Our target was a DUF1871 family protein from Thermaceae. Its site combined two stretches of helix and loop, one presenting a leucine and the other a tyrosine.

The target sequence: MQDLAAQVQTYLQIYDPLGLGELAPPEQLYGPVVAEIVEQLALVRSAEEAAQAIHRVLYLAYGNQAGSVRNYAELGRDLFRLFQQDA

The starting minibinder, 70 residues long: SEERERIPRLIKRARAYIAGEKVLEPEEQNQMIEDVKDAIRFAFSEGDTALSSELASILVAVIRAVARAQ

The two are predicted to dock like this:
Amino acid sequence: MQDLAAQVQTYLQIYDPLGLGELAPPEQLYGPVVAEIVEQLALVRSAEEAAQAIHRVLYLAYGNQAGSVRNYAELGRDLFRLFQQDA
Amino acid sequence: SEERERIPRLIKRARAYIAGEKVLEPEEQNQMIEDVKDAIRFAFSEGDTALSSELASILVAVIRAVARAQ
């Protein structure tokens, strides 16, 4: 059994798309949004949709700190592949 | 020092904004975010982990409050 929430949180903390991990504990930044990201990632059908979903969740929570969706391509690809493998 | 007086005032202003007791223009919102980031960096340089932890929580709360306004 694979813990997708823990893996999603790990990827978010490593990629640190908000760019705030040096100033605030990464788990404080990303822990609160992991469950929603997991729910959205179960619905996506491509790496591009994964990137868009992750960006949208972070933008709703953190506004402009989420930055451009273009910065989410690699994170989206990795997490999409994760959800493909964990069927 | 000036930093010792500035940070408590910043915390008070930030908490008032978070609580909805103060309205800020977008430029003022951005400046508050940058001011809190700078205060965290100052607390790190002083080795004051209690202060840096408090300010990190304030940073997250301010950014979330700004997101609601945007």

Binder helix 2 rested against target Leu23, while helix 3 ran past target Leu23, Ala24, Gln28, Tyr62 and Gln65. Every structure here was modelled, and every effect on binding was computed from those models rather than measured.

## Trial 1: Four swaps

We began with Arg41Lys, Leu59Ala, Val60Ala and Arg64Pro in the binder. Arg41 had grazed target Leu23, Leu59 had leaned on it, Val60 had met target Gln28, and Arg64 had hydrogen-bonded to target Tyr62.

With these swaps introduced, binding was predicted to weaken sharply. No reliable pose emerged. Lost packing or a proline-strained helix could have been responsible.

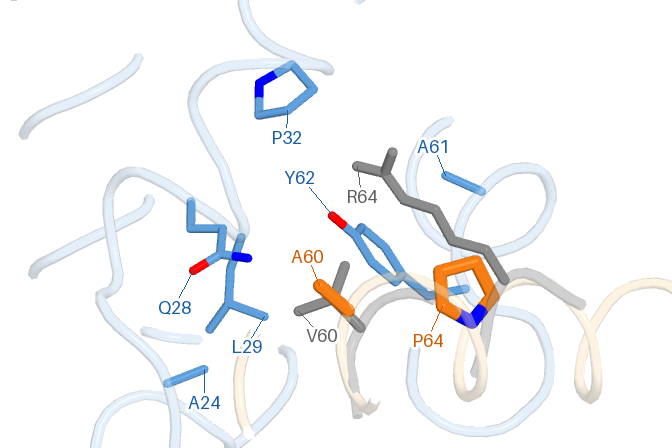
Arg64Pro and Val60Ala are overlaid on the earlier pose near target Gln28 and Tyr62, with old side chains gray, new ones orange and target residues blue. Throughout, dashed lines are the polar contacts of just the one model drawn; the discussion ignores those that don't recur across predictions.

## Trial 2: Position 56

Ala56Leu enlarged a helix 3 residue that sat against target Ala24. Predicted affinity fell far below the starting design's, and the binder could not be placed confidently. Perhaps there was room for a methyl group and little more.

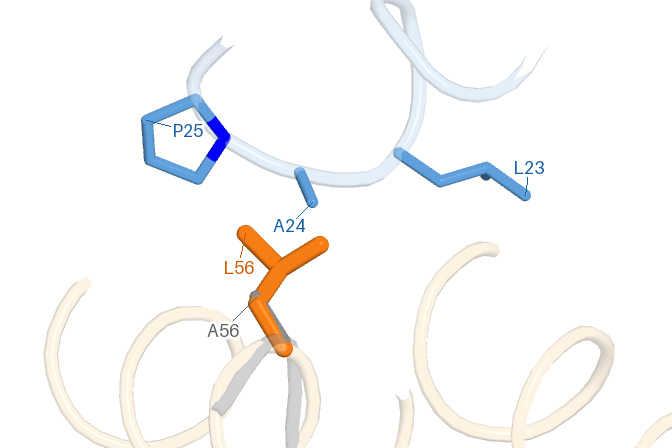
Ala56Leu is overlaid on the earlier pose beside target Leu23, Ala24 and Pro25.

## Trial 3: Helices 2 and 3

Next came Arg41Leu, Val60Ala, Ile63Lys and Arg64Met. Arg41 had brushed target Leu23, Val60 had touched target Gln28, and Ile63 and Arg64 had shared target Tyr62.

This variant's modelled binding greatly underperformed the start, with no dependable pose. Putting a charge into isoleucine's packing site may have hurt, though no swap was isolated.

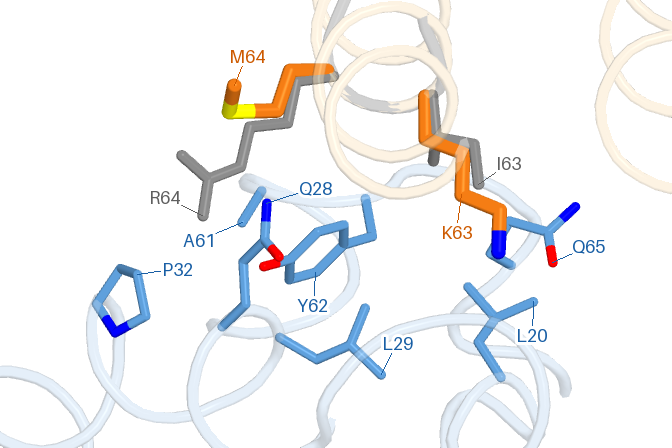
Arg64Met and Ile63Lys are overlaid on the earlier pose near target Tyr62 and Gln65.

## Trial 4: Position 64

Arg64Asp alone replaced the arginine that both lay against target Tyr62 and hydrogen-bonded to it. With aspartate there, binding was expected to be much weaker. No trustworthy pose remained; a short, negative side chain probably made a poor neighbor for the aromatic ring.

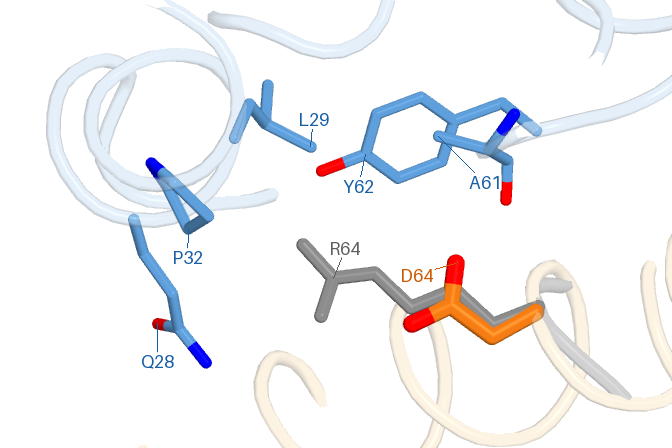
Arg64Asp is overlaid on the earlier pose near target Ala61 and Tyr62.

## Trial 5: Positions 27 and 70

Glu27Pro changed a helix 2 residue without steady target contact, and Gln70Leu changed the binder's tail, which had skimmed target Gly63 and Asn64.

Predicted affinity improved over the start, making this the current lead. Pro27 stayed off the interface, while Leu70 settled against target Tyr59 and Gly63. That nonpolar packing plausibly helped, but the swaps were not separated.

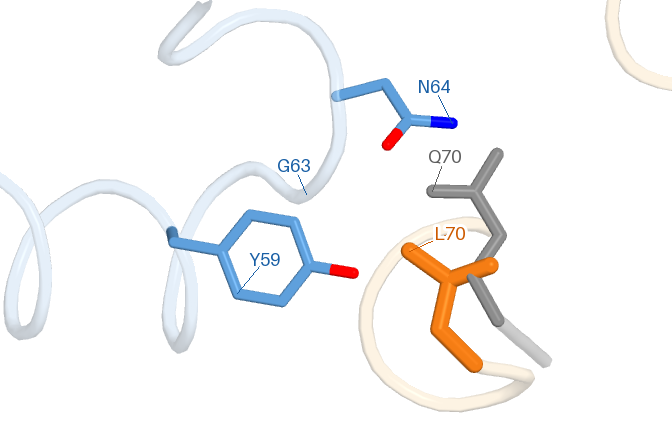
Gln70Leu is shown with target Tyr59, Gly63 and Asn64.

## Trial 6: Positions 67 and 70

Ala67Gln and Leu70Val altered the helix 3 alanine against target Tyr62 and the tail leucine against target Tyr59 and Gly63. The variant's computed binding trailed the current lead badly, and its placement was uncertain. Glutamine may have crowded target Tyr62, or valine may have lacked reach.

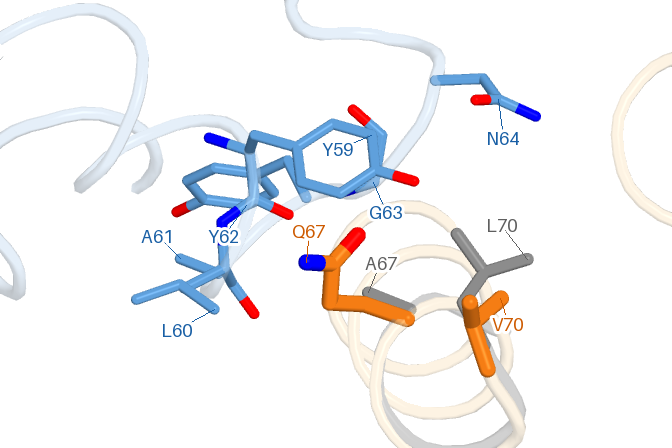
Ala67Gln and Leu70Val are overlaid on the earlier pose near target Tyr59, Tyr62 and Gly63.

## Trial 7: Aromatic side chains

Ile40Trp, Val60Trp, Ile63Phe and Ala67Trp put rings at four packing positions. Ile40 had met target Leu23, Val60 target Gln28, and the other two target Tyr62.

Once these went in, predicted binding dropped steeply, with no convincing pose. The combined bulk probably exceeded the available space.

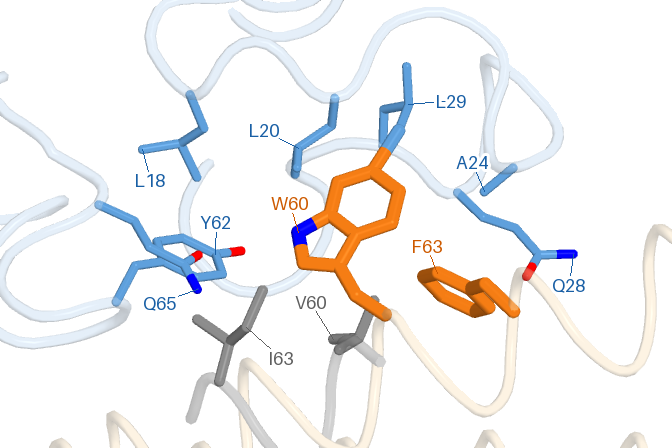
Val60Trp and Ile63Phe are shown with target Gln28, Tyr62 and Gln65.

## Trial 8: Position 37

Lys37Asn shortened a helix 2 side chain that lay along target Leu23. Computed affinity was greatly diminished versus the current lead, and no pose could be trusted. Lysine carries a long hydrocarbon stem beneath its charge, and asparagine likely could not replace that packing surface.

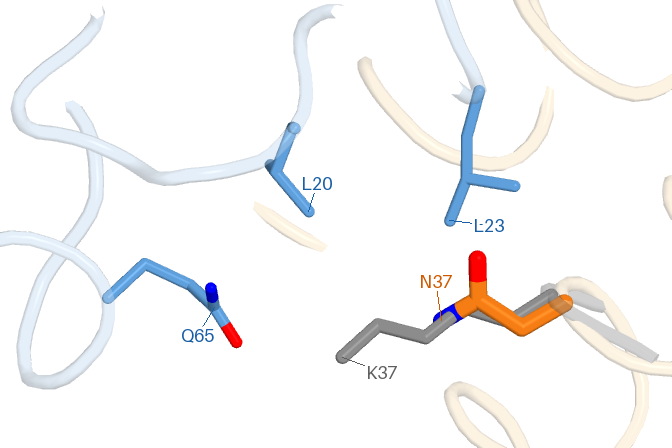
Lys37Asn is overlaid on the earlier pose near target Leu20, Leu23 and Gln65.

## Trial 9: Position 44

Phe44Lys replaced a helix 2 ring that pressed on target Leu23. This variant's predicted binding outperformed the current lead, and the swap was carried forward.

Lys44 made only glancing contact with target Glu22 and Leu23, so packing did not explain the gain. A positive charge near the negative glutamate may have.

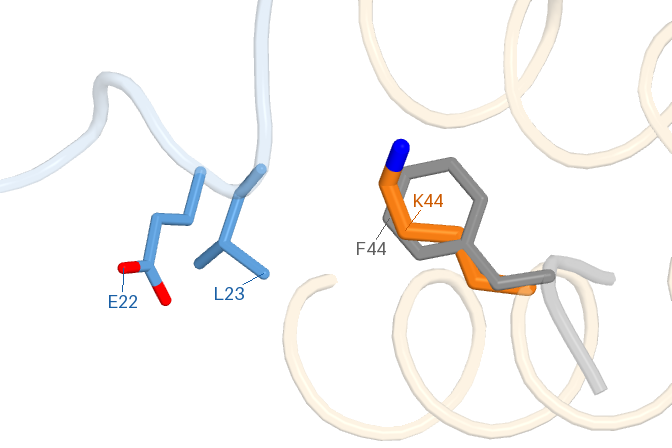
Phe44Lys is shown with target Glu22 and Leu23.

## Trial 10: Positions 64 and 70

Arg64Gly and Leu70Glu replaced the arginine bonded to target Tyr62 and the leucine on target Tyr59 and Gly63. With both introduced, binding was predicted to weaken.

Gly64 just reached target Ala61, while Glu70 hydrogen-bonded to the backbone and side chain of target Asn64. Those bonds apparently did not repay the lost packing or glycine's cost to the helix.

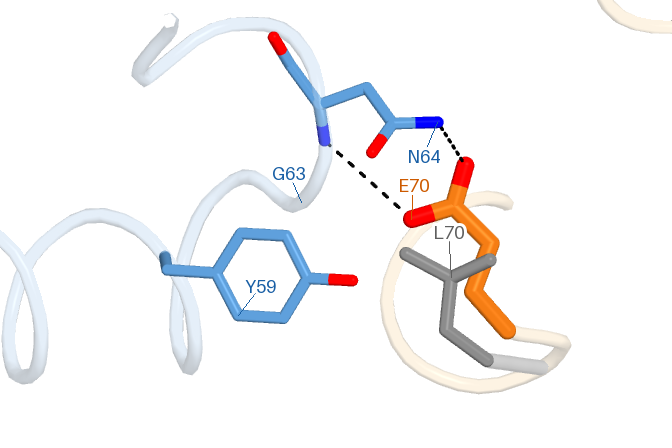
Leu70Glu is shown with target Tyr59, Gly63 and Asn64.

## Trial 11: Positions 25 and 64

Glu25Ser changed a loop residue with no lasting target contact, and Arg64Pro changed the hydrogen-bond partner of target Tyr62. Modelled affinity ended far below the current lead's.

Ser25 remained uninvolved. Pro64 still touched target Tyr62 but lost the bond, while binder Lys37 gained one to target Gln65. That exchange did not clearly explain so large a drop.

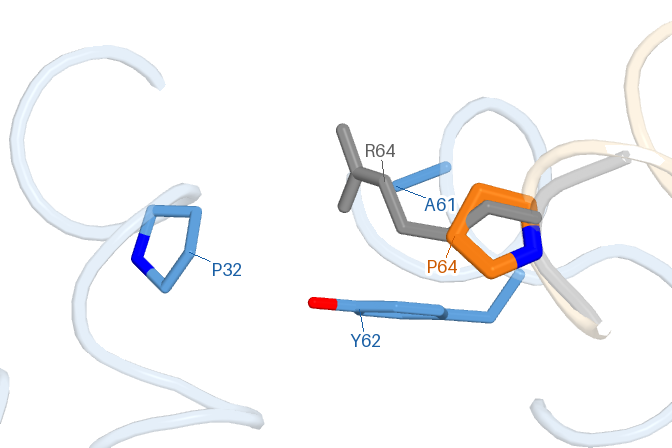
Arg64Pro is shown with target Pro32, Ala61 and Tyr62.

## Trial 12: Positions 44 and 70

Lys44Tyr and Leu70Ala replaced the lysine near target Glu22 and Leu23 and the leucine against target Tyr59 and Gly63. The variant's predicted binding fell far short of the current lead.

Tyr44 hydrogen-bonded to the backbone of target Leu23, but Ala70 held no steady contact. Losing the charge, the tail packing or both could have outweighed that bond.

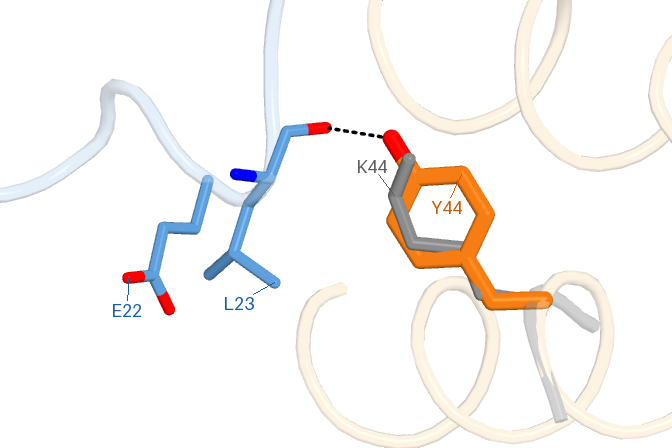
Lys44Tyr is shown with target Glu22 and Leu23.

## Trial 13: Positions 8, 25, 27 and 70

Pro8Arg in helix 1 and Glu25Ser accompanied two reversions, Pro27Glu and Leu70Gln. Only Leu70 had steadily touched the target, at Tyr59 and Gly63.

With all four in place, binding was expected to stay about the same, and the current lead stood. Gln70 merely skimmed target Tyr59, Gly63 and Asn64, and the others stayed uninvolved. Leucine therefore seemed dispensable here, unless the other swaps compensated.

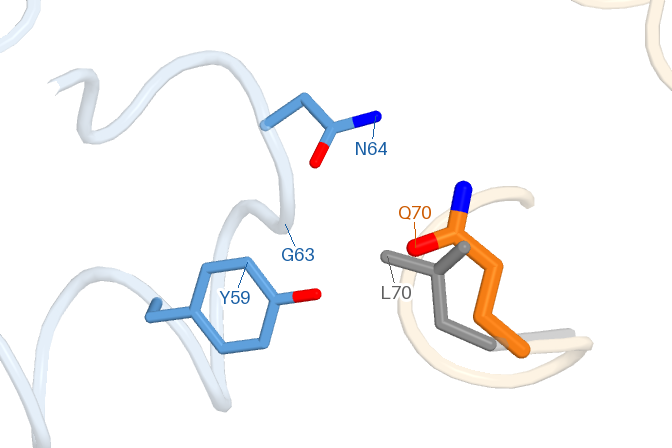
Leu70Gln is shown with target Tyr59, Gly63 and Asn64.

## Trial 14: Across the binding face

Here the swaps were Arg41Pro, Ala56Lys, Val60Thr and Arg64Ala. The old residues had, respectively, grazed target Leu23 and contacted target Ala24, Gln28 and Tyr62.

Predicted affinity diminished sharply versus the current lead, leaving no credible pose. Lys56 may have been too large, as leucine seemed to be, though proline within helix 2 was another suspect.

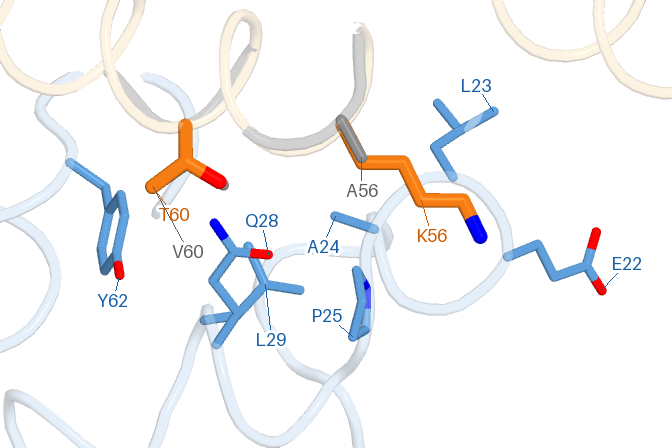
Ala56Lys and Val60Thr are overlaid on the earlier pose near target Ala24 and Gln28.

## Trial 15: Across three helices

This trial combined Ile18Leu, Asn30Glu, Ile63Val and Arg64Pro. Ile18 and Asn30 had lacked steady contacts, Ile63 had rested on target Tyr62 and Gln65, and Arg64 had bonded to that tyrosine.

The variant's modelled binding surpassed the current lead, and all four swaps were kept. Glu30 hydrogen-bonded to target Asn64, Val63 and Pro64 retained their predecessors' packing partners, and Leu18 stayed off the interface. Binder Lys37 added packing with target Leu20 and a hydrogen bond to target Gln65, while binder Arg41 settled onto target Leu23.

Pro64 had appeared in two much weaker predictions, so its effect probably depended on its company. Glu30's new bond was a plausible contributor, but no swap could claim sole credit.

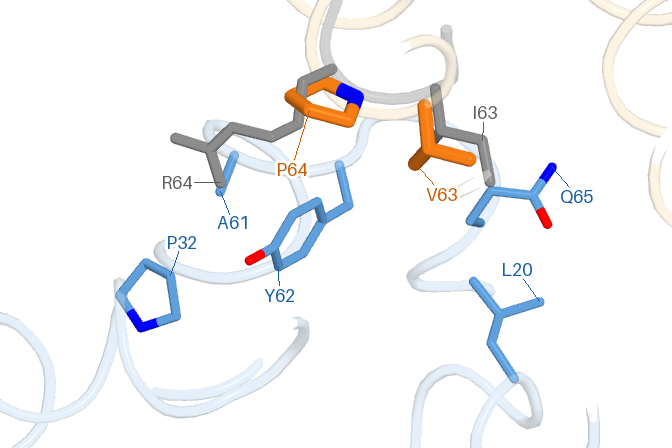
Ile63Val and Arg64Pro are shown with target Leu20, Tyr62 and Gln65.

## Trial 16: Position 30

Glu30Pro replaced the helix 2 glutamate bonded to target Asn64. With proline introduced, binding was predicted to weaken greatly.

Pro30 made no steady contact, and binder Leu70 also lost its packing against target Gly63. The glutamate may have secured this end of the interface, although proline could also have distorted the helix.

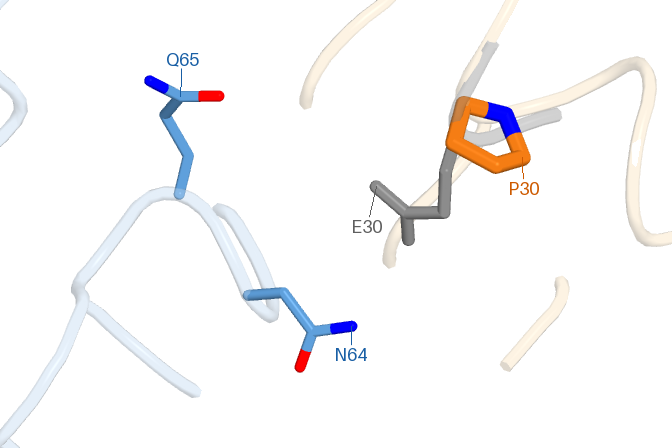
Glu30Pro is shown with target Asn64 and Gln65.

## What the predictions favored

The best design came from trial 15, with predicted binding far better than the start. It carried Ile18Leu, Glu27Pro, Asn30Glu, Phe44Lys, Ile63Val, Arg64Pro and Gln70Leu, and its interface was modelled with confidence.

Its sequence: SEERERIPRLIKRARAYLAGEKVLEPPEQEQMIEDVKDAIRFAKSEGDTALSSELASILVAVVPAVARAL

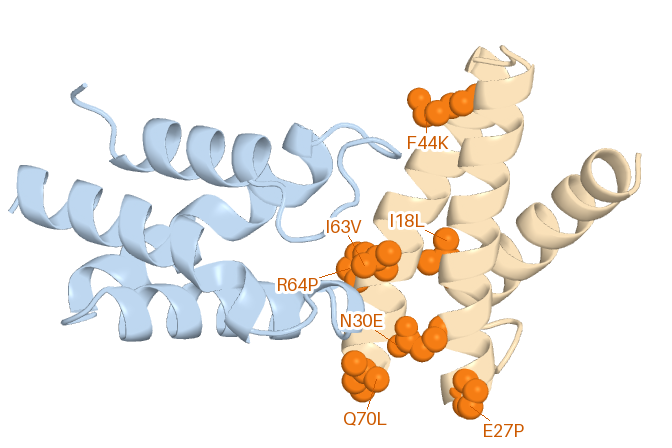
The final complex shows the target in pale blue and the binder in pale orange, with side chains changed from the start as orange spheres.

So what did this target want? The predictions favored hydrocarbon surfaces around target Leu23, supplied by binder Ile40 and Leu59 and probably the long stems of Lys37 and Arg41. Along helix 3 they favored compact residues: Ala56 against target Ala24, Val60 against target Gln28, and Val63, Pro64 and Ala67 around target Tyr62. That proline succeeded in only one combination; otherwise, designs keeping arginine fared better.

At the edges, the favored design had hydrogen bonds from Glu30 to target Asn64 and from Lys37 to target Gln65, with positive Lys44 near target Glu22. Leu70 against target Gly63 seemed less essential.

In the binder, the predictions argued against enlarging Ala56, shortening Lys37 to asparagine, placing aspartate at 64 or proline at 30, and loading the packing face with several aromatic rings at once.